# Fitting a nanobody to an iron chaperone

A protein surface that mixes charged and nonpolar side chains sets a double problem: a binder must cover the greasy parts without stranding a charge or facing it with its like. Here that surface belongs to an iron chaperone from Ruoffia tabacinasalis, and the binder is a nanobody. Every structure and binding effect below is computed, not measured.

Target sequence: METFEEYLNTMGDPEHKEKLTEILVWVKEHYPNLNTRIAWNQPMFTNEGTYIIGFSHSKGHISLAPEVKPIKEFKEEIEALGLSHTNNIIRIKWTDPTPFSLIDTLIKYNLEDKAGYTKFWR

Starting nanobody: QVQLVESGGGLVQAGGSLRLSCVVSGSITGPHILGWYRQAPGKQRELVAAISGYGKTYYVDSVKGRFTISKDNAKKTVYLQMNSLKPEDTADYFCNLENVLNPRSQVWGQGTQVTVSS

Predicted structure:
Amino acid sequence: METFEEYLNTMGDPEHKEKLTEILVWVKEHYPNLNTRIAWNQPMFTNEGTYIIGFSHSKGHISLAPEVKPIKEFKEEIEALGLSHTNNIIRIKWTDPTPFSLIDTLIKYNLEDKAGYTKFWR
Amino acid sequence: QVQLVESGGGLVQAGGSLRLSCVVSGSITGPHILGWYRQAPGKQRELVAAISGYGKTYYVDSVKGRFTISKDNAKKTVYLQMNSLKPEDTADYFCNLENVLNPRSQVWGQGTQVTVSS
């Protein structure tokens, strides 16, 4: 699996596929400088070789993975939106409204905080 | 199949202007990014400017305020207006179409040479 299209085509539920497609397209269209890749069978966005944000899904939700540091930084905003999270992921239920402003905040934070990074992970 | 044809390159004095055009033949399907890249001799090809399907633009810092990317959907054409040109802008300029969901299906134009004399 090498493209977002191939990943999305593995999804059986058309409404889930549409929701995740909308998010991936939104990110690339708002951040056209980000590169897209599949790593560990998951859609990811990178900037000059460093990881910025990634996505995956399960039966119940989309998982949003911005690394540990942004989750700690924006914990109160995440919880105020009613989204559950771990240290590593934020969960967006299929029935939740898509939190585009949070996604934008996480990407901007990582682009700034990882400016000049050469390693894939923090 | 989609093809990209650039035009508008040439020789210009420093401080001058050029407008590059990229005509898209064929049908673009799905979410896409149109971009201008450049490659100076001995250097890697670099993104200069990009425009999304809904019109969000991006510029590298070295060209901000001098270059403007735009598109005309009726003419299926993307433009790069280059003002206040510097010798450092000398390069081959390439139009690119990237499919958001399948970036391996990228399409490149043949390139158009821009030479900025001092």
């Amino acid at each position: 699996m090498e493209t977002f299209e191939e990943y999305l085509n593995t999804m059986g539920d058309p409404e889930h596929k549409e929701k995740l497609t909308e998010i991936l397209v939104w990110v690339k269209e708002h951040y056209p400088n980000l590169n897209t890749r599949i790593a560990w069978n998951q859609p990811m966005f990178t900037n000059e070789g460093t990881y910025i944000i990634g996505f995956s899904h399960s039966k119940g939700h989309i998982s949003l993975a911005p690394e540990v540091k942004p989750i700690k930084e924006f914990k109160e905003e995440i919880e105020a939106l009613g989204l559950s999270h771990t240290n590593n992921i934020i969960r967006i239920k299929w029935t939740d409204p898509t939190p585009f402003s949070l996604i934008d905040t996480l990407i901007k934070y990582n682009l700034e905080d990882k400016a000049g990074y050469t390693k894939f992970w923090r | 199949q989609v093809q990209l044809v650039e035009s508008g390159g040439g020789l210009v004095q420093a401080g001058g202007s050029l407008r590059l055009s990229c005509v898209v033949s064929g049908s673009i399907t799905g979410p896409h990014i149109l971009g201008w890249y450049r490659q100076a001799p001995g250097k890697q090809r670099e993104l200069v400017a990009a425009i999304s399907g809904y019109g969000k633009t991006y510029y590298v810092d070295s060209v901000k305020g001098r270059f403007t990317i735009s598109k005309d959907n009726a003419k299926k054409t993307v433009y790069l207006q280059m003002n206040s040109l510097k010798p450092e802008d000398t390069a081959d300029y390439f139009c690119n179409l990237e499919n958001v969901l399948n970036p391996r299906s990228q399409v490149w134009g043949q390139g158009t040479q821009v030479t900025v004399s001092s």

Numbering runs sequentially along each chain, not by an antibody scheme. Each round modifies, and is compared with, the best design so far, called the incumbent.

## Round 1

What does Ile33Leu + Ser52Ala + Val100Arg + Pro103Trp do to the starting nanobody? The predicted effect is strongly negative. Originally, binder Ile33 rests on target Lys28 and Pro32, Ser52 on target Glu29, and Val100 on target Val25 and Lys28, while Pro103 grazes target Thr36. The variant cannot be placed reliably. An arginine beside Lys28 may be repelled, but no change is tested alone.

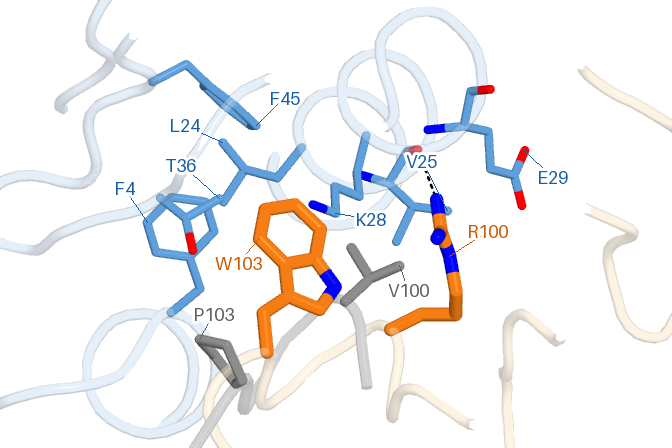
Val100Arg and Pro103Trp near target Val25, Lys28 and Thr36, with old side chains gray, new ones orange and target residues blue. Each close-up shows one of several predicted models, with close polar atoms joined by dashes; the text goes by what most predictions agree on, which may be fewer bonds.

## Round 2

How does Tyr54Arg fare? It is predicted to improve binding and becomes the incumbent. The tyrosine lies against target Glu29 and His30, hydrogen-bonding to the latter, whereas arginine forms a salt bridge with Glu29. Binder Ser52 and Lys56 also gain contacts with that glutamate, and Leu47 reaches target Pro32. Charge pairing plausibly outweighs the contacts lost, including binder Tyr58 with target Asn33 and Leu101 with target Val25.

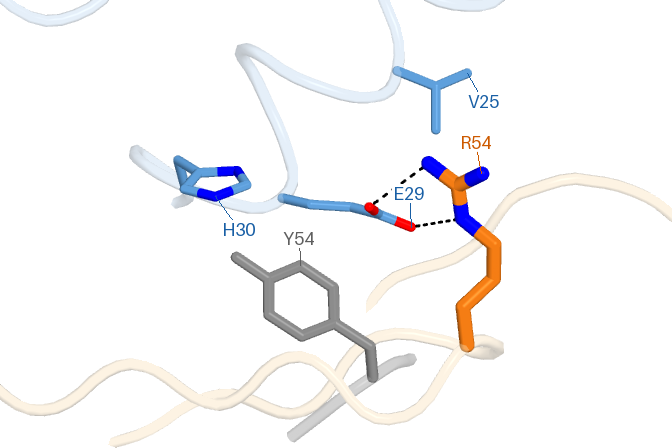
Tyr54Arg with target Val25, Glu29 and His30.

## Round 3

What follows from Lys56Val? The variant is expected to be a stronger binder and is carried forward. Both side chains lie against target Glu29 and His30, and binder Tyr58 regains target Asn33. The lysine makes no salt bridge, so a compact nonpolar group may cover the same surface at less cost in lost water and flexibility.

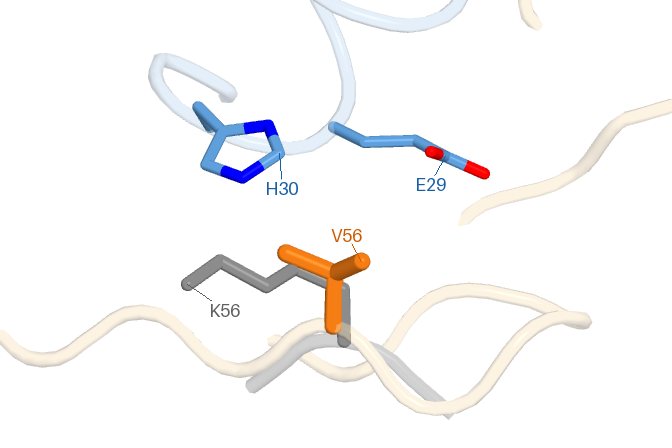
Lys56Val with target Glu29 and His30.

## Round 4

How does Ala50Arg + Arg54Glu + Val56Thr + Tyr58Asn compare? It is predicted to diminish binding sharply. Binder Arg54, which bridges target Glu22 and Glu29 in the incumbent, gives way to an acid beside Glu29. Arg50 hydrogen-bonds to the backbone of target Pro32 but brings its charge near target Lys28. Thr56 bonds to the Glu29 backbone, and Asn58 keeps the tyrosine's partners. The two like-charge pairs are the likeliest culprits, though neither is isolated.

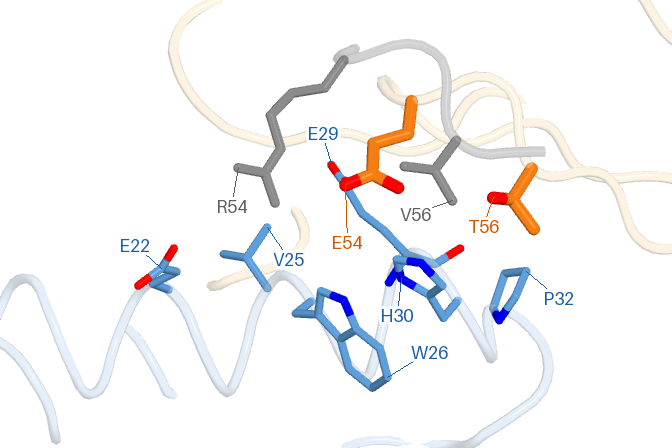
Arg54Glu and Val56Thr near target Glu22, Glu29 and His30.

## Round 5

What comes of Arg54Lys + Val100Leu + Leu101Asn + Asn102Ser? The set is predicted to be highly deleterious, and no dependable complex emerges. In the incumbent, binder Leu101 hydrogen-bonds backbone to backbone with target Phe4 and Glu5, and nestles against them and Leu8. Polar asparagine may suit that spot poorly, but the other three changes could share the blame.

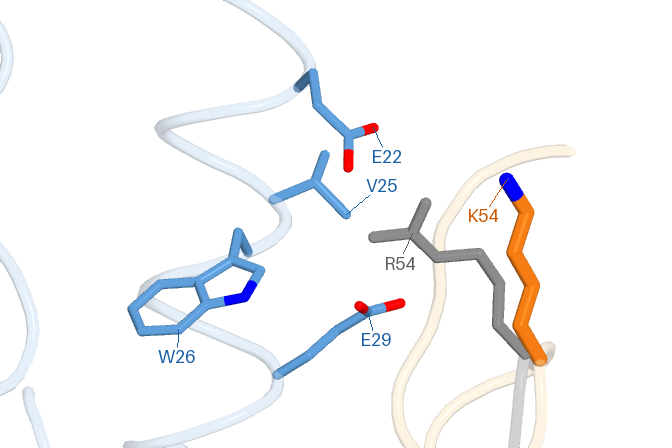
Arg54Lys, laid onto the earlier design's pose, near target Glu22 and Glu29.

## Round 6

What about Leu101Lys alone? It is predicted to impair binding severely, again leaving the binder's placement uncertain. Lysine has the same backbone groups as leucine, so the side chain is implicated. Target Phe4 and Leu8 apparently need a nonpolar partner, and nearby Glu5 does not rescue a positive one.

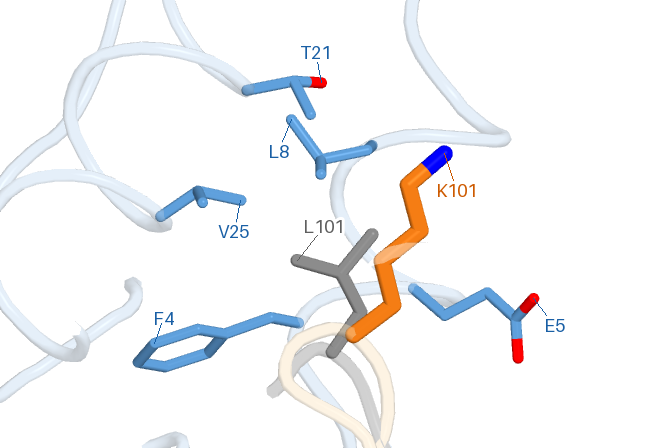
Leu101Lys, laid onto the earlier design's pose, among target Phe4, Glu5, Leu8 and Val25.

## Round 7

Where does Asn102Tyr lead? It is predicted to be neutral, so the incumbent stays. Asparagine only brushes target Thr3 and Glu5. Tyrosine lies against both and hydrogen-bonds to Glu5, while binder Pro103 gains contact with target Thr3, Phe4 and Thr36. Why these additions bring no benefit is unclear.

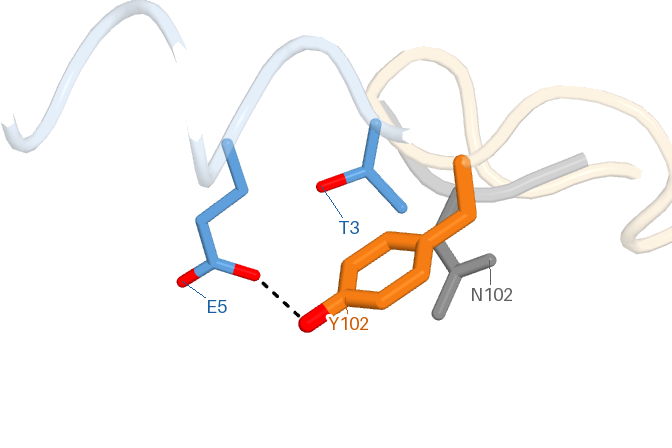
Asn102Tyr with target Thr3 and Glu5.

## Round 8

What is the effect of Ile33Val + Val100Ile + Pro103Ala + Arg104Lys? The predicted effect is positive, and all four changes enter the incumbent. Binder Ile100 keeps target Val25 and Lys28, and Leu101 recovers Val25. Position 33 withdraws from target Lys28 and Glu29 to light contact with Lys28 and Pro32. Ala103 still skims target Thr36, and Lys104 preserves the salt bridge to target Glu2. A snugger nonpolar fit around Val25 is plausible, but credit belongs to the set.

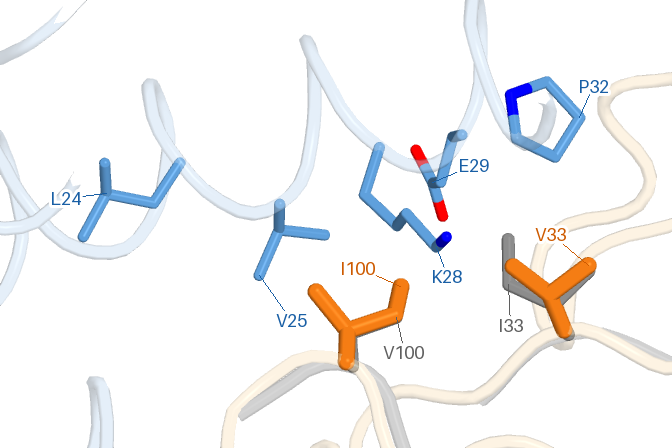
Val100Ile and Ile33Val near target Val25, Lys28, Glu29 and Pro32.

## Round 9

How does Val33Trp fare? A much weaker binder is expected. Unlike valine, tryptophan presses on target Lys28, Glu29 and Pro32 and hydrogen-bonds to the Lys28 backbone. However, binder Leu47 and Ala50 lose Pro32, and Val56 loses Glu29. The bulky ring seems to wedge its neighbours away from the target.

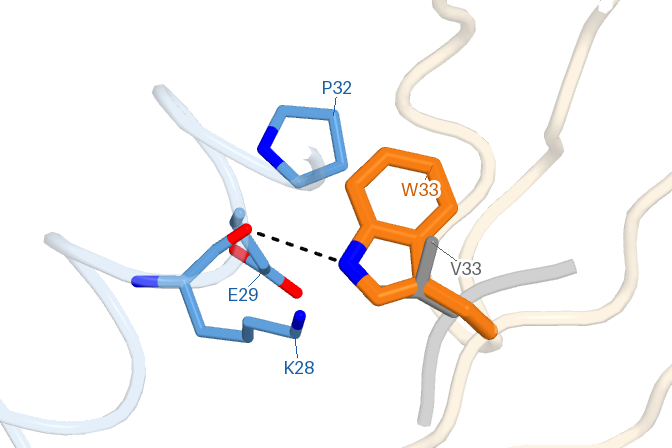
Val33Trp with target Lys28, Glu29 and Pro32.

## Round 10

What does Tyr58Val do? It is predicted to impair binding and is dropped. Valine touches target Pro32 and Asn33 just as tyrosine does, so the contacts do not explain the loss.

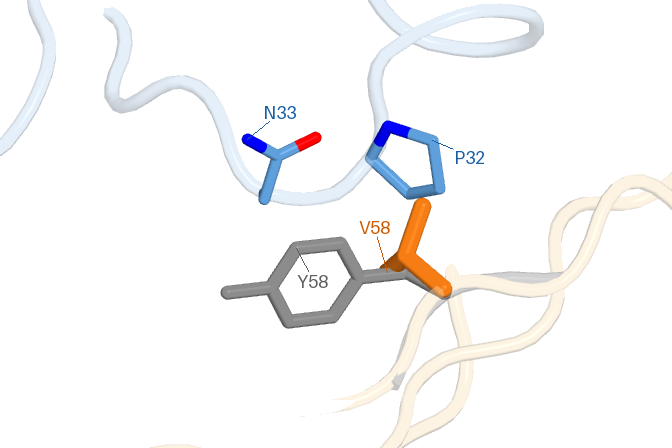
Tyr58Val with target Pro32 and Asn33, the old binder laid onto the new pose.

## Round 11

What happens with Val56Phe? Predicted binding is essentially unchanged, and valine stays. The ring meets the same target residues, Glu29 and His30, suggesting room for bulk but no reward for it.

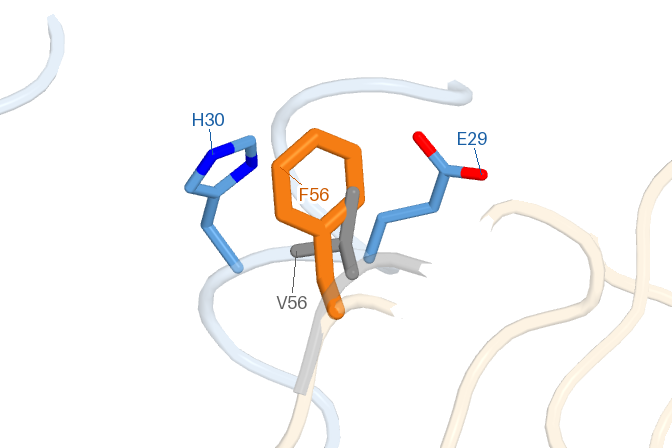
Val56Phe with target Glu29 and His30.

## Round 12

How about Gln106Glu? The predicted effect is negligible, and the incumbent stands. Neither side chain holds a lasting contact with the target, so the new charge is probably too remote to matter. Binder Asn102 loses target Thr3 without evident cost.

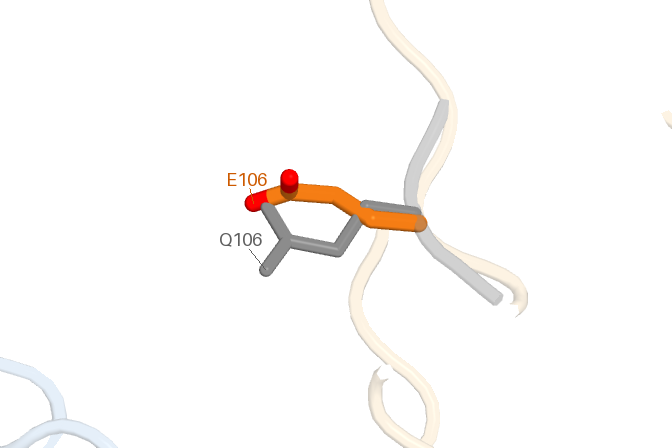
Gln106Glu, with no target residue close enough to draw.

## Round 13

What does Val56Ile bring? It is predicted to be neutral and is not kept. Isoleucine covers target Glu29 and His30 as valine does, and its extra carbon finds no new partner.

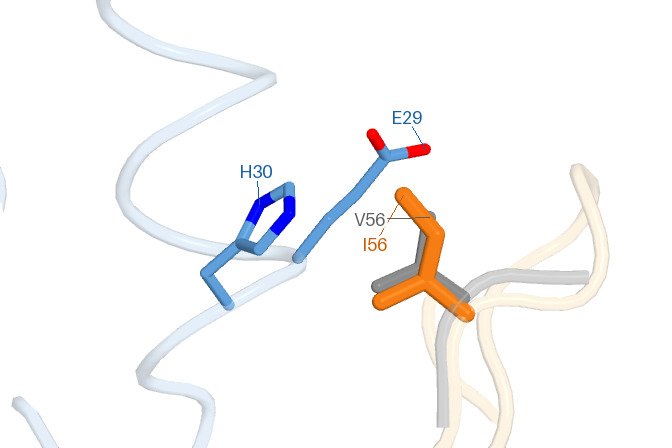
Val56Ile with target Glu29 and His30.

## Round 14

How does Pro31Tyr compare? The variant is expected to bind about as well as the incumbent, which keeps proline. Either ring leans on target Val25, and the tyrosine hydroxyl adds no hydrogen bond.

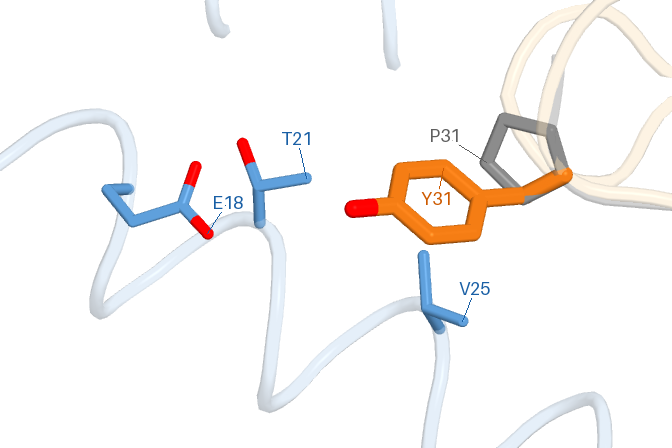
Pro31Tyr with target Glu18, Thr21 and Val25.

## Round 15

What follows from Tyr58Ser? It is predicted neither to boost nor to diminish binding, and tyrosine remains. Serine keeps target Pro32 but loses Asn33, and binder Leu101 loses target Val25. Since so small a residue is tolerated, lost size alone cannot account for the valine result in round 10.

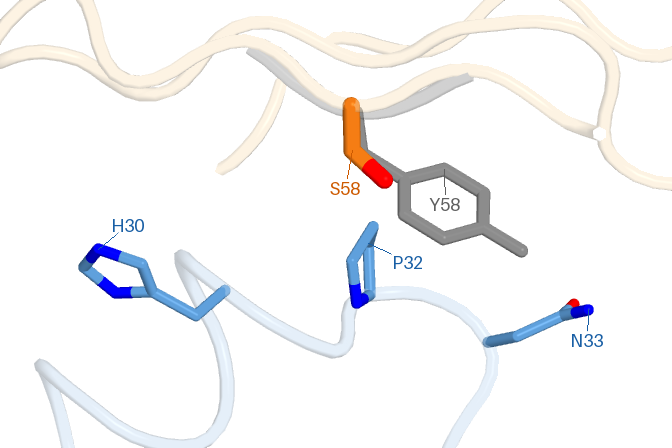
Tyr58Ser with target His30, Pro32 and Asn33.

## Round 16

What about Tyr58Phe? Its predicted effect is neutral, leaving the incumbent in place. Phenylalanine retains target Pro32 and Asn33, so the hydroxyl appears dispensable.

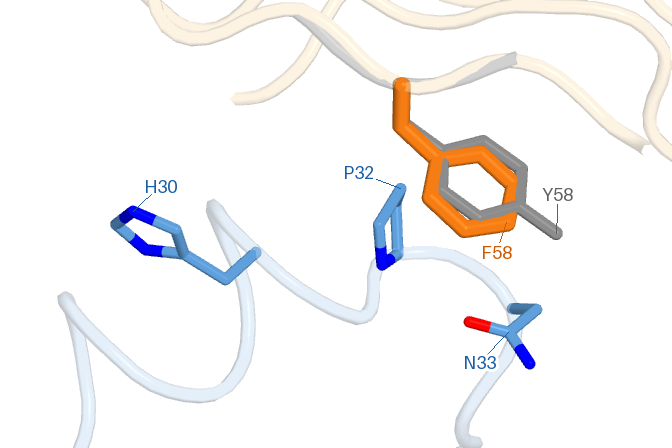
Tyr58Phe with target His30, Pro32 and Asn33.

## Round 17

What comes of Ala50Ser? Little difference in binding is predicted, and alanine stays. Alanine sits against target Pro32, whereas serine only grazes it, and binder Tyr58 loses target Asn33. These contacts seem to tolerate some loosening.

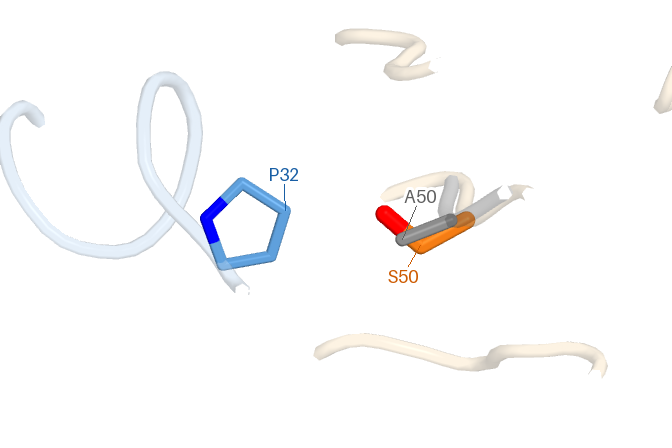
Ala50Ser with target Pro32.

## What the target wants

The best design is that of round 8, carrying Ile33Val + Tyr54Arg + Lys56Val + Val100Ile + Pro103Ala + Arg104Lys. It is predicted to bind far better than the start, with a confidently modelled interface.

Final nanobody: QVQLVESGGGLVQAGGSLRLSCVVSGSITGPHVLGWYRQAPGKQRELVAAISGRGVTYYVDSVKGRFTISKDNAKKTVYLQMNSLKPEDTADYFCNLENILNAKSQVWGQGTQVTVSS

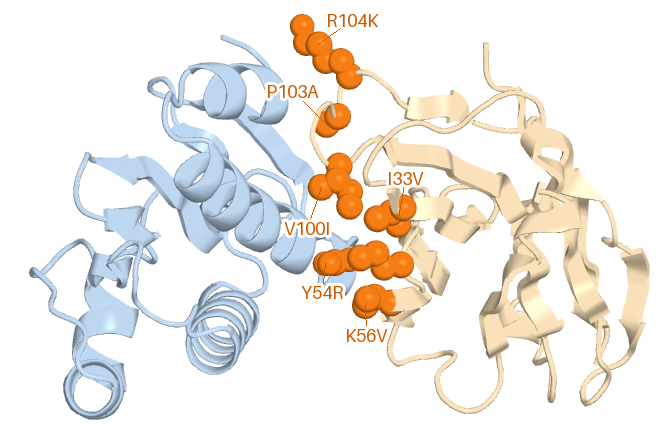
The final complex, with the target pale blue, the binder pale orange and side chains that differ from the start as orange spheres.

The predictions favor a nonpolar anchor in the binder's CDR3 loop. Leu101 covers target Phe4, Leu8 and Val25 while its backbone bonds to Phe4 and Glu5, and Ile100 lies against target Val25 and Lys28. Around this anchor they favor opposite charges: binder Arg54 facing target Glu29, Glu98 facing target Lys28, and Lys104 facing target Glu2. Of these three, only Arg54 is tested singly.

Binder position 56 does well with valine, isoleucine or phenylalanine against target Glu29 and His30, and position 33 with a modest aliphatic residue. Position 58 accepts tyrosine, phenylalanine or serine, while the single changes at 31, 50, 102 and 106 make little difference.

In the binder, the predictions disfavor lysine at 101, tryptophan at 33 and valine at 58. Less certainly, because the evidence comes from combined changes, they also disfavor an acid beside target Glu29 or a base beside target Lys28.